How does a small protein grip a surface that mixes exposed backbone, greasy side chains and positive charge? This site on a protein-tyrosine-phosphatase has all three: a strand whose amides and carbonyls need partners, hydrophobic patches on the neighbouring helices, and lysines and arginines around the rim. The predictions that follow come from computation, so neither the structures nor the binding outcomes were measured.

Target sequence: MKVLVVCMGNICRSPTGEAILRTKAENKGLLVEVESAGTIDYHHGEKPDSRAMQAAKARGYSFAGKRARGVTQEDFYYFDRILAADRQNLADLQAMCLRSISTNWGYF

Starting 76-residue minibinder: QSVSLSEVFDYKFVLLEAMSELVADFYYEKREKEGPDGPSQSQLEAFARELARRSGLPAELVLIIVEEFVEELRRQ

Here is the predicted structure of the unmutated complex.
């Protein structure tokens, strides 16, 4: 199963969710691929928030090499599930997904 | 290949905020009725199986998410 965790900036909530979900799924022997992305691309290439990394590291989780990125059109086809952190993130994803499908398939 | 917009939404999106609200309601109900430790592990597993059934997600994945939200609530 392929899972994408999404918040707005991809520097706090979704990288934390990615790290936790990946680690716990691996510990249970689940075959899950986990990534995270943001509904905006403003922080592209930035490391996760330092306080978020410190809090997760204290719990034994690592963001090893994670850099922020925006959600892409390919993400809607590659991932089996997209986990939106909040209601605004979901609304933005749904709008992006509709535009992605319209662009890729054209108008009827 | 033709893909309907409703199929994409039906199979793609999960709202963690809504899931966390359901978990919080469950957690505080168990604290109120059964004591300050909140739900037992078997109660968490049963709750996660029911959420998985309603959402179509794998039960083990839902259990990971539910356990994480409960851990957050216990730290408050």
């Amino acid at each position: 199963m392929k899972v994408l965790v999404v918040c707005m900036g991809n520097i706090c909530r979704s990288p934390t969710g990615e790290a936790i979900l990946r680690t716990k799924a691996e510990n249970k022997g689940l075959l899950v691929e986990v990534e995270s992305a943001g509904t905006i691309d403003y922080h592209h290439g930035e490391k996760p928030d330092s306080r978020a990394m410190q809090a997760a590291k204290a719990r034994g989780y690592s963001f090893a090499g994670k850099r922020a990125r925006g959600v892409t059109q390919e993400d809607f086809y590659y991932f089996d599930r997209i986990l939106a952190a909040d209601r605004q993130n979901l609304a933005d994803l749904q709008a992006m997904c509709l535009r992605s499908i319209s662009t890729n398939w054209g108008y009827f | 290949q033709s893909v309907s917009l409703s199929e994409v939404f039906d199979y793609k999106f999960v709202l963690l905020e809504a899931m966390s609200e359901l978990v919080a309601d469950f957690y505080y109900e168990k604290r109120e009725k059964e004591g300050p430790d909140g739900p037992s592990q078997s109660q968490l597993e049963a709750f996660a199986r029911e959420l998985a059934r309603r959402s179509g997600l794998p039960a083990e994945l839902v259990l990971i998410i539910v356990e994480e939200f409960v851990e957050e609530l216990r730290r408050q």

In the starting model, binder residues 12 to 17 ran along target residues 82 to 87, while the binder's third helix lay across target L21, K24 and K28. Each candidate was made from the best design so far, the incumbent, and compared with it. Changes always refer to the binder, and target residues are marked as such.

The first candidate, Y11R/V14I, left predicted affinity about level. Loop residue Y11 had made a backbone hydrogen bond to target R81, which the arginine only brushed. On the strand, I14 did what valine had done, pairing its backbone with target I82 and A84 and resting against L83. Both side chains are β-branched, a shape that suits strands. The starting design stayed in place.

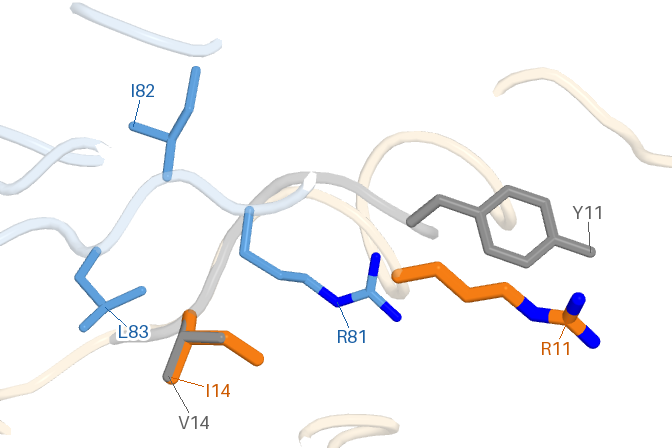
Y11R and V14I beside target R81, I82 and L83, with old side chains in gray, new ones in orange and target residues in blue. Here and below, any dashes link polar atoms that lie close in one sampled model; the text counts only contacts that most of the models share.

With E17Q/L57D, computed binding went down sharply. E17, early in the first helix, had hydrogen-bonded to the backbone of target A85 and R87 and formed a salt bridge with R87. Glutamine, similar in size but neutral, hardly reached that loop. D57 turned a packing contact with target R81 into a salt bridge, yet the pair still lost, plausibly because of what was given up at position 17.

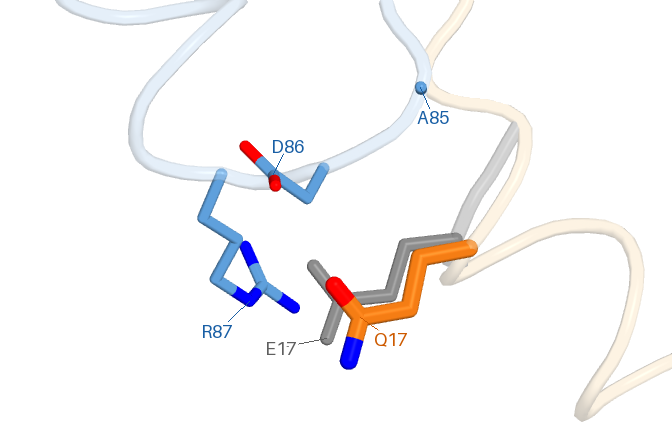
E17Q next to target A85, D86 and R87.

F9Y/V14E/E17Y had a strongly negative predicted effect. No reliable bound arrangement emerged, so only the old contacts offer clues. F9 had no consistent partner, but V14E put a charge where valine had lain against target L83, and E17Y removed the carboxylate facing target R87. Either could have been costly.

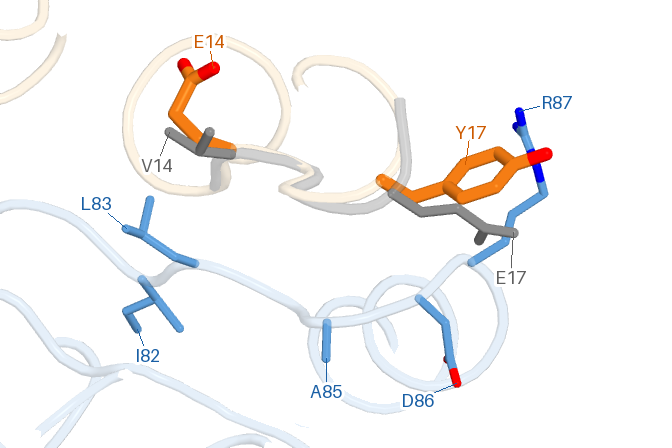
V14E and E17Y with target I82, L83 and A85 to R87.

Predicted affinity fell steeply for E21W/I64E. In the third helix, I64 had nestled among target L21, K24, A25 and K28. Glutamate formed salt bridges with the lysines but let go of the leucine and alanine, probably a poor exchange, since exposed ion pairs compete with water. In the first helix, W21 lost the salt bridge to target R87 and found no replacement. The unchanged E17 lost its own bridge to that arginine too.

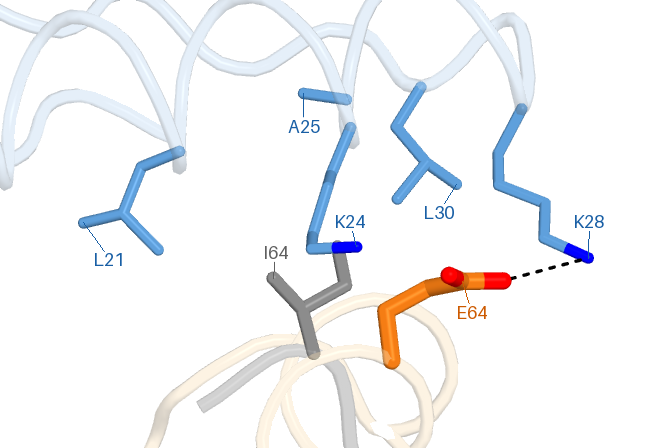
I64E among target L21, K24, A25, K28 and L30.

Next came K12P/F13Y, and computed binding went up. Proline gave up the lysine's hydrogen bonds to the backbone of target F76 and F79 but kept the main-chain bond to I82. Tyrosine stayed on target I82, L90, L93 and Q94, while losing touch with F76 and C97. A shorter contact list does not explain a gain. Proline may have stiffened the approach to the strand, but the two changes were not separated. This candidate became the incumbent.

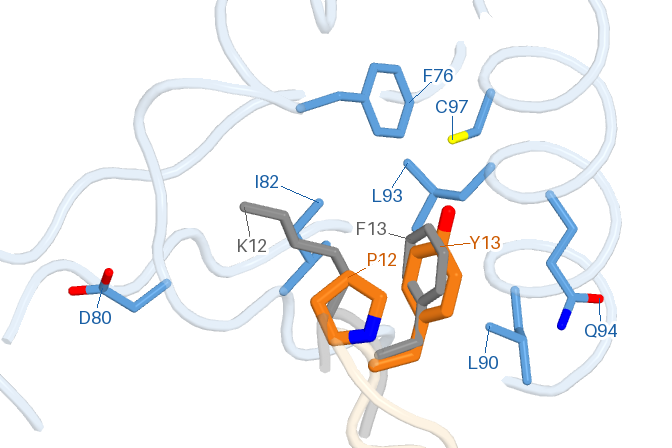
K12P and F13Y near target F76, I82, L90, L93, Q94 and C97.

For Y13K/V14L, the predicted effect was large and negative. The binder could no longer be placed with confidence. Lysine replaced an aromatic ring with a flexible, charged chain at the patch around target I82 and L90. Leucine kept position 14 hydrophobic but lacks valine's β-branch, so it may have suited the strand less well.

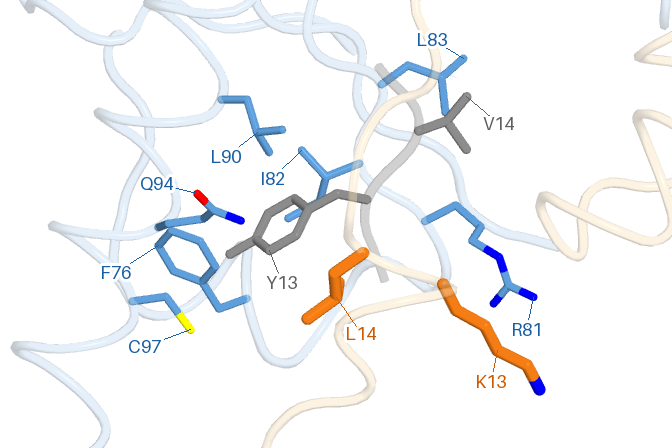
Y13K and V14L superimposed on the incumbent's pose, by target I82, L83, L90 and Q94.

E7K/Y13L/E68S also sent computed binding far down. Its docking was too uncertain to read new contacts from. In the incumbent, loop residue E7 had paired with target R87, and third-helix E68 with target K24 and R59, so one acid was reversed and another removed. Leucine at 13 may also have covered the hydrophobic patch less well than a flat ring.

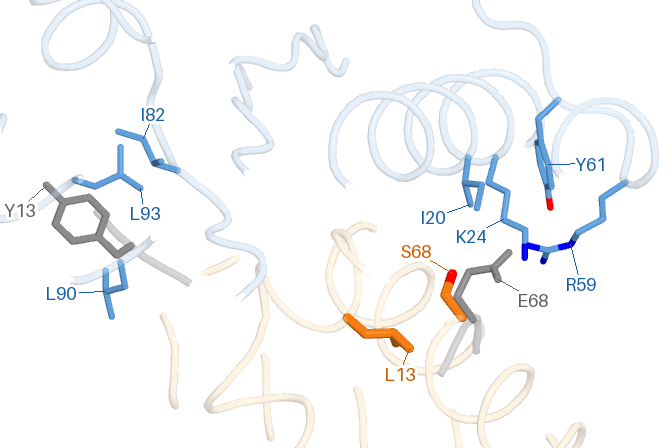
Y13L and E68S overlaid on the incumbent's pose, with target I20, K24, R59, I82, L90 and L93.

Predicted affinity held steady with V14I/L15T/S20Y. I14 again preserved the strand pairing. Threonine at 15 kept the contacts with target D86 and R87 but dropped the one leucine had made with L90, suggesting that this contact was dispensable. Position 20, in the first helix, had no lasting partner as either serine or tyrosine. None of these changes was kept.

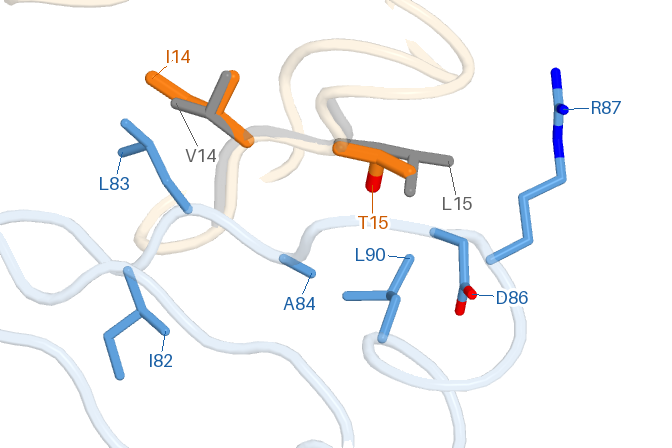
V14I and L15T along target I82 to A84, D86, R87 and L90.

E68L/R75Q made no appreciable difference to computed binding. Leucine gave up the salt bridges to target K24 and R59, though it lay against I20 and K24. Further along the helix, glutamine removed a positive charge that had sat close to target R59. Relief of that repulsion, or the leucine's packing, may have offset the lost bridges. The incumbent stood.

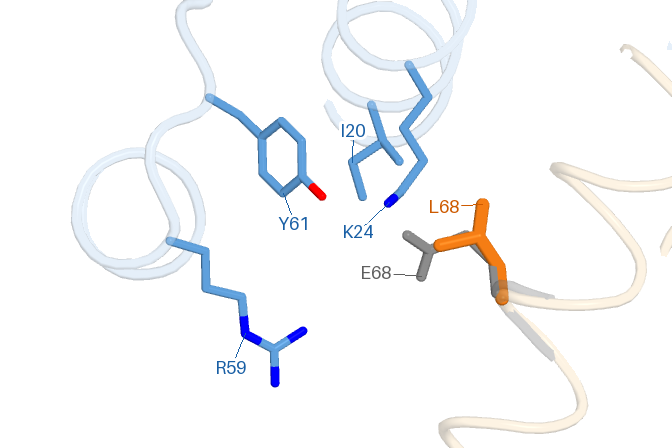
E68L facing target I20, K24, R59 and Y61.

The predicted effect of V14I/L15T/A52G was neutral. The strand behaved as before, with I14 paired to the target and T15 out of reach of target L90. Position 52, in the second helix, made no regular contact before or after. Binder I65 took over from L61 in touching target L21, and the candidate was set aside.

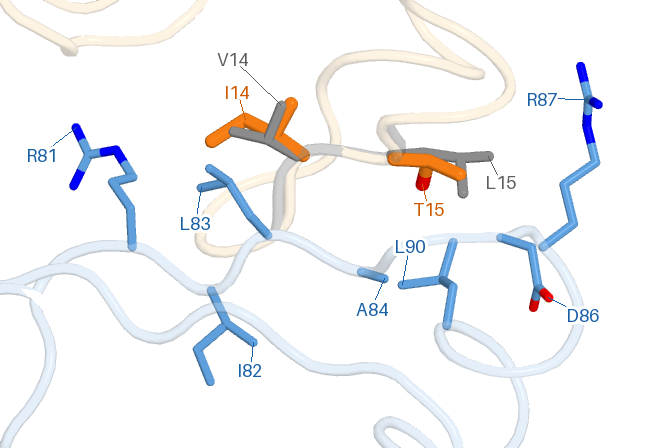
V14I and L15T against target R81 to A84, D86, R87 and L90.

E17Q/E60L/I65E brought a large fall in predicted affinity. The model did not settle on a trustworthy complex. In the third helix, E60 had rested on target L30, and I65 had grazed target L21 and L83, an unpromising place for a charge. E17Q had already appeared in a heavy loss with a different companion, which strengthened the suspicion that the acid mattered.

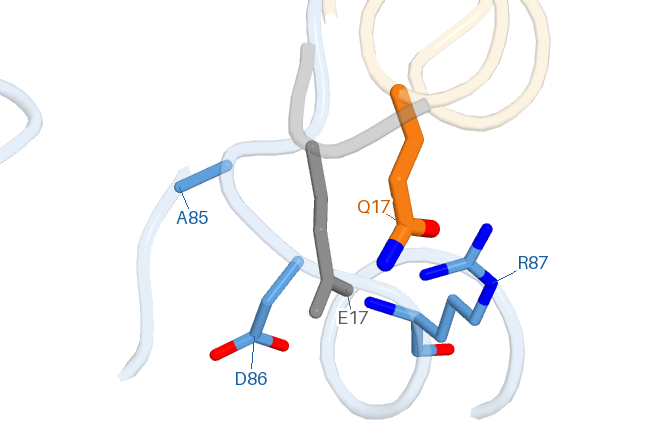
E17Q superimposed on the incumbent's pose, beside target A85, D86 and R87.

Computed binding went down with P12R/E60V. Arginine reached target F76, much as the original lysine had, and kept the backbone bond to I82. Valine touched target K28 as well as L30, while binder Y11 moved from target R81 to F108. The added contacts evidently did not pay. The result fits a benefit from proline's rigidity, although valine, a poor helix former, could also be responsible.

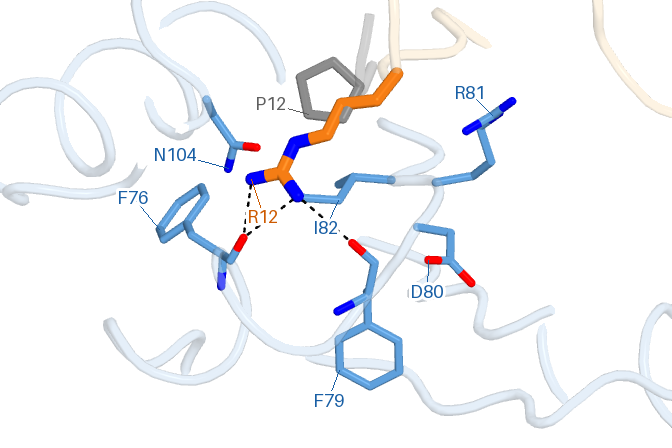
P12R near target F76, F79, D80, R81 and I82.

For D10N/L15T/L57V, the predicted effect was positive. Loop residue 10 only skimmed target Q94 before and after, and T15 again stayed on target D86 and R87. The smaller V57 withdrew from target M1 and mostly from R81. Around it, binder G56 gained a backbone hydrogen bond to target R81, L61 reached target M1, and E67 formed a salt bridge with target K28. Trimming that loop may have let its neighbours seat better. L15T had featured in two neutral candidates, which hints at the other changes without isolating either. All three were carried forward in the new incumbent.

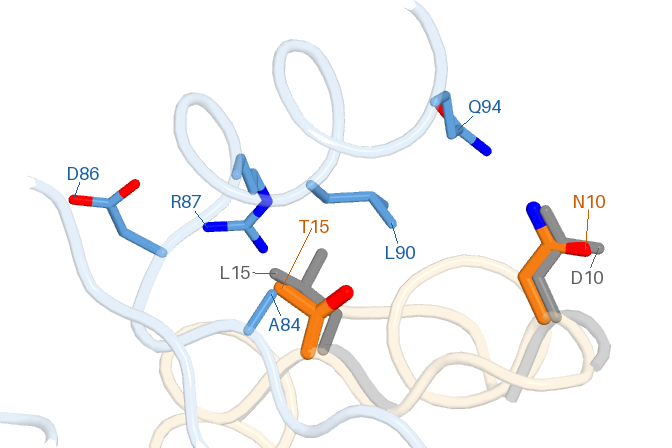
D10N and L15T with target A84, D86, R87, L90 and Q94.

Y11L/A18Y/L61I lowered predicted affinity a great deal. The binder shifted on the target. L11 moved from target R81 to I82, and I61 kept target L21 but exchanged M1 and R81 for V32. Y18, in the first helix, found no partner. Binder P12 and Y13 both lost their hold on target I82, and E7 its bridge to target R87, so a disturbed strand pairing is a likely explanation.

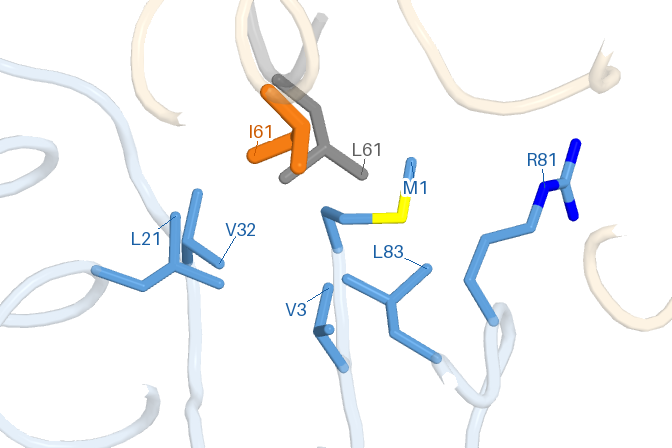
L61I among target M1, V3, L21, V32, R81 and L83.

With Y13F/V14I/T15N, computed binding was essentially unchanged. Phenylalanine recovered the contacts with target F76 and C97, I14 maintained the pairing, and N15 touched target L90 instead of D86 and R87. Either aromatic ring thus seemed acceptable at 13, making proline the likelier source of the earlier K12P/F13Y gain. The incumbent was retained.

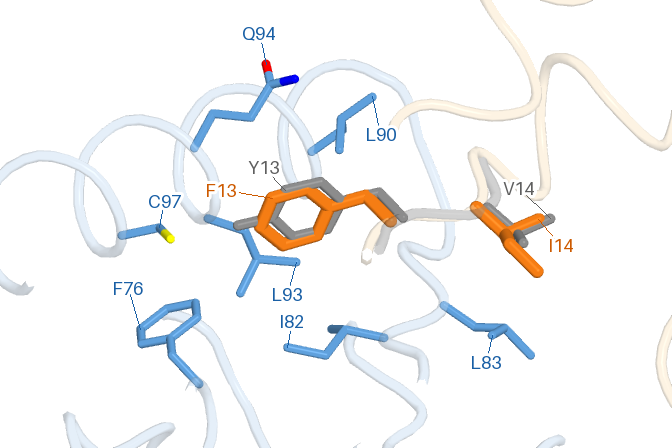
Y13F and V14I by target F76, I82, L83, L90, L93, Q94 and C97.

Predicted affinity dropped heavily for E17A/E67Q/E68Q. No dependable binding geometry was found. These changes neutralized the acids that had faced target R87, K28, and the K24 and R59 pair, respectively. Losing so much charge complementarity at once probably mattered, though the share of each is unknown.

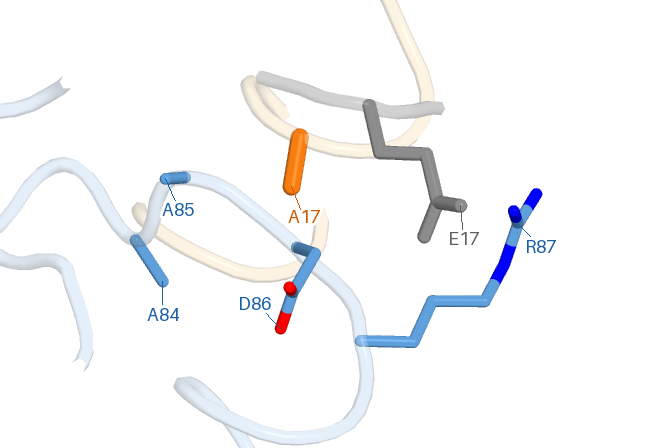
E17A overlaid on the incumbent's pose, next to target A84 to R87.

L16H/V57I/E68D had a markedly negative predicted effect. Histidine, at the start of the first helix, kept the backbone bond to target A84 but lost leucine's packing on L83 and A84. The shorter D68 still paired with target R59 but no longer with K24, and I57 remained marginal. Since an earlier candidate had tolerated losing the bridges at 68, the polar ring at 16 is the stronger suspect.

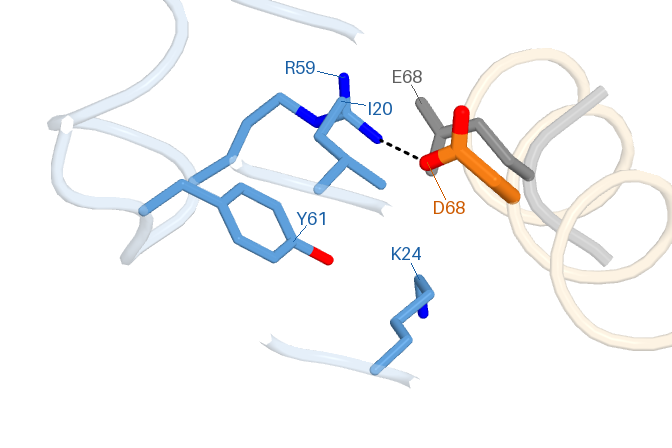
E68D opposite target I20, K24, R59 and Y61.

Computed binding went down a long way with N10Q/E60R/I65M. Q10 lost its faint contact with target Q94, R60 stayed on target L30, and M65 settled onto target L83. The whole binder moved, however, breaking the bond from P12 to target I82 and the bridge from E7 to target R87. A longer side chain at 65 or a positive charge at 60 might have displaced it, but the contacts cannot say which.

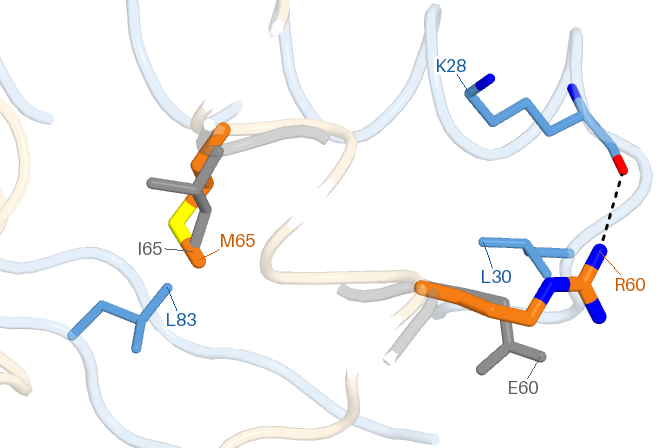
E60R and I65M with target K28, L30 and L83.

N10E/E21S/E71R made predicted affinity fall substantially. E10 gained a hydrogen bond to target Q94, but S21 lost the bridge to target R87. R71 replaced third-helix salt bridges to target K24 and R59 with a like charge beside R59. Binder E67 lost its bridge to target K28, and E17 its bridge to R87. The latter had also happened with W21, suggesting that E21 helped hold the arginine in place.

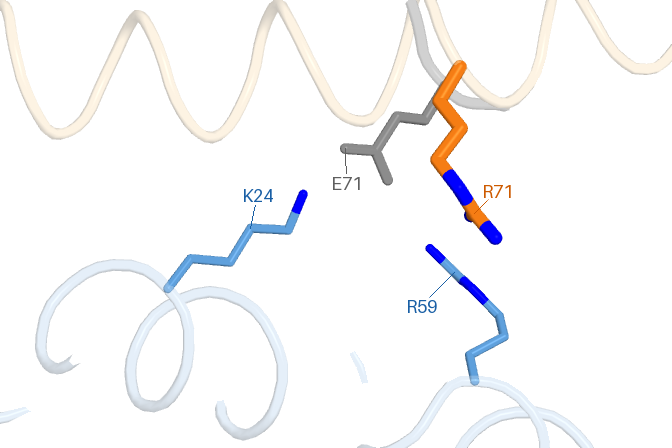
E71R facing target K24 and R59.

The best design overall was therefore D10N/K12P/F13Y/L15T/L57V. Its predicted affinity was far above that of the starting design, and its interface was modelled with confidence.

Final sequence: QSVSLSEVFNYPYVTLEAMSELVADFYYEKREKEGPDGPSQSQLEAFARELARRSGVPAELVLIIVEEFVEELRRQ

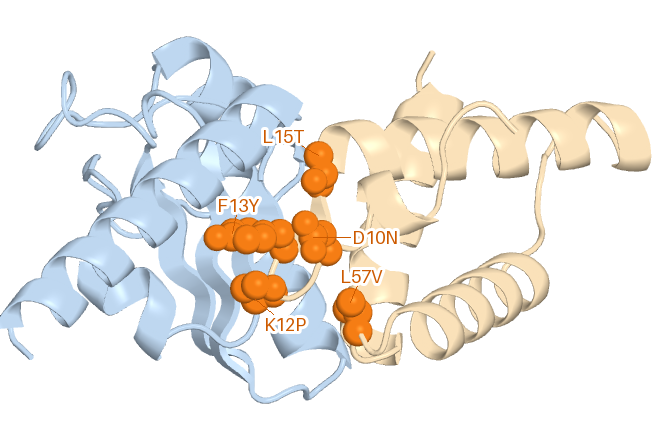
The final complex, with the target in pale blue, the binder in pale orange and side chains that differ from the start as orange spheres.

Because changes always came in groups, the preferences at single positions are inferences. The predictions favor a binder that pairs its backbone with target I82, A84 and A85 through positions 12, 14, 16 and 17. That stretch did best with proline at 12, tyrosine or phenylalanine at 13 over the target's L90 and L93 patch, and valine or isoleucine at 14 and leucine at 16 against target L83. Position 15 was forgiving. On the third helix, the predictions favor hydrophobic L61 and I64 over target L21, with valine in the preceding loop at 57.

Around that core, the models favor glutamates: E17 above all, supported by E7 and E21 at target R87, with E67 at target K28 and E71 at target K24 and R59. Position 68 accepted leucine when R75 was neutralized alongside it. The predictions argue against removing the acid at 17, putting charged or polar side chains on the hydrophobic contacts at 13, 14, 16 and 64, adding positive charge near the target's basic rim, and accepting any new contact that comes at the cost of the strand pairing.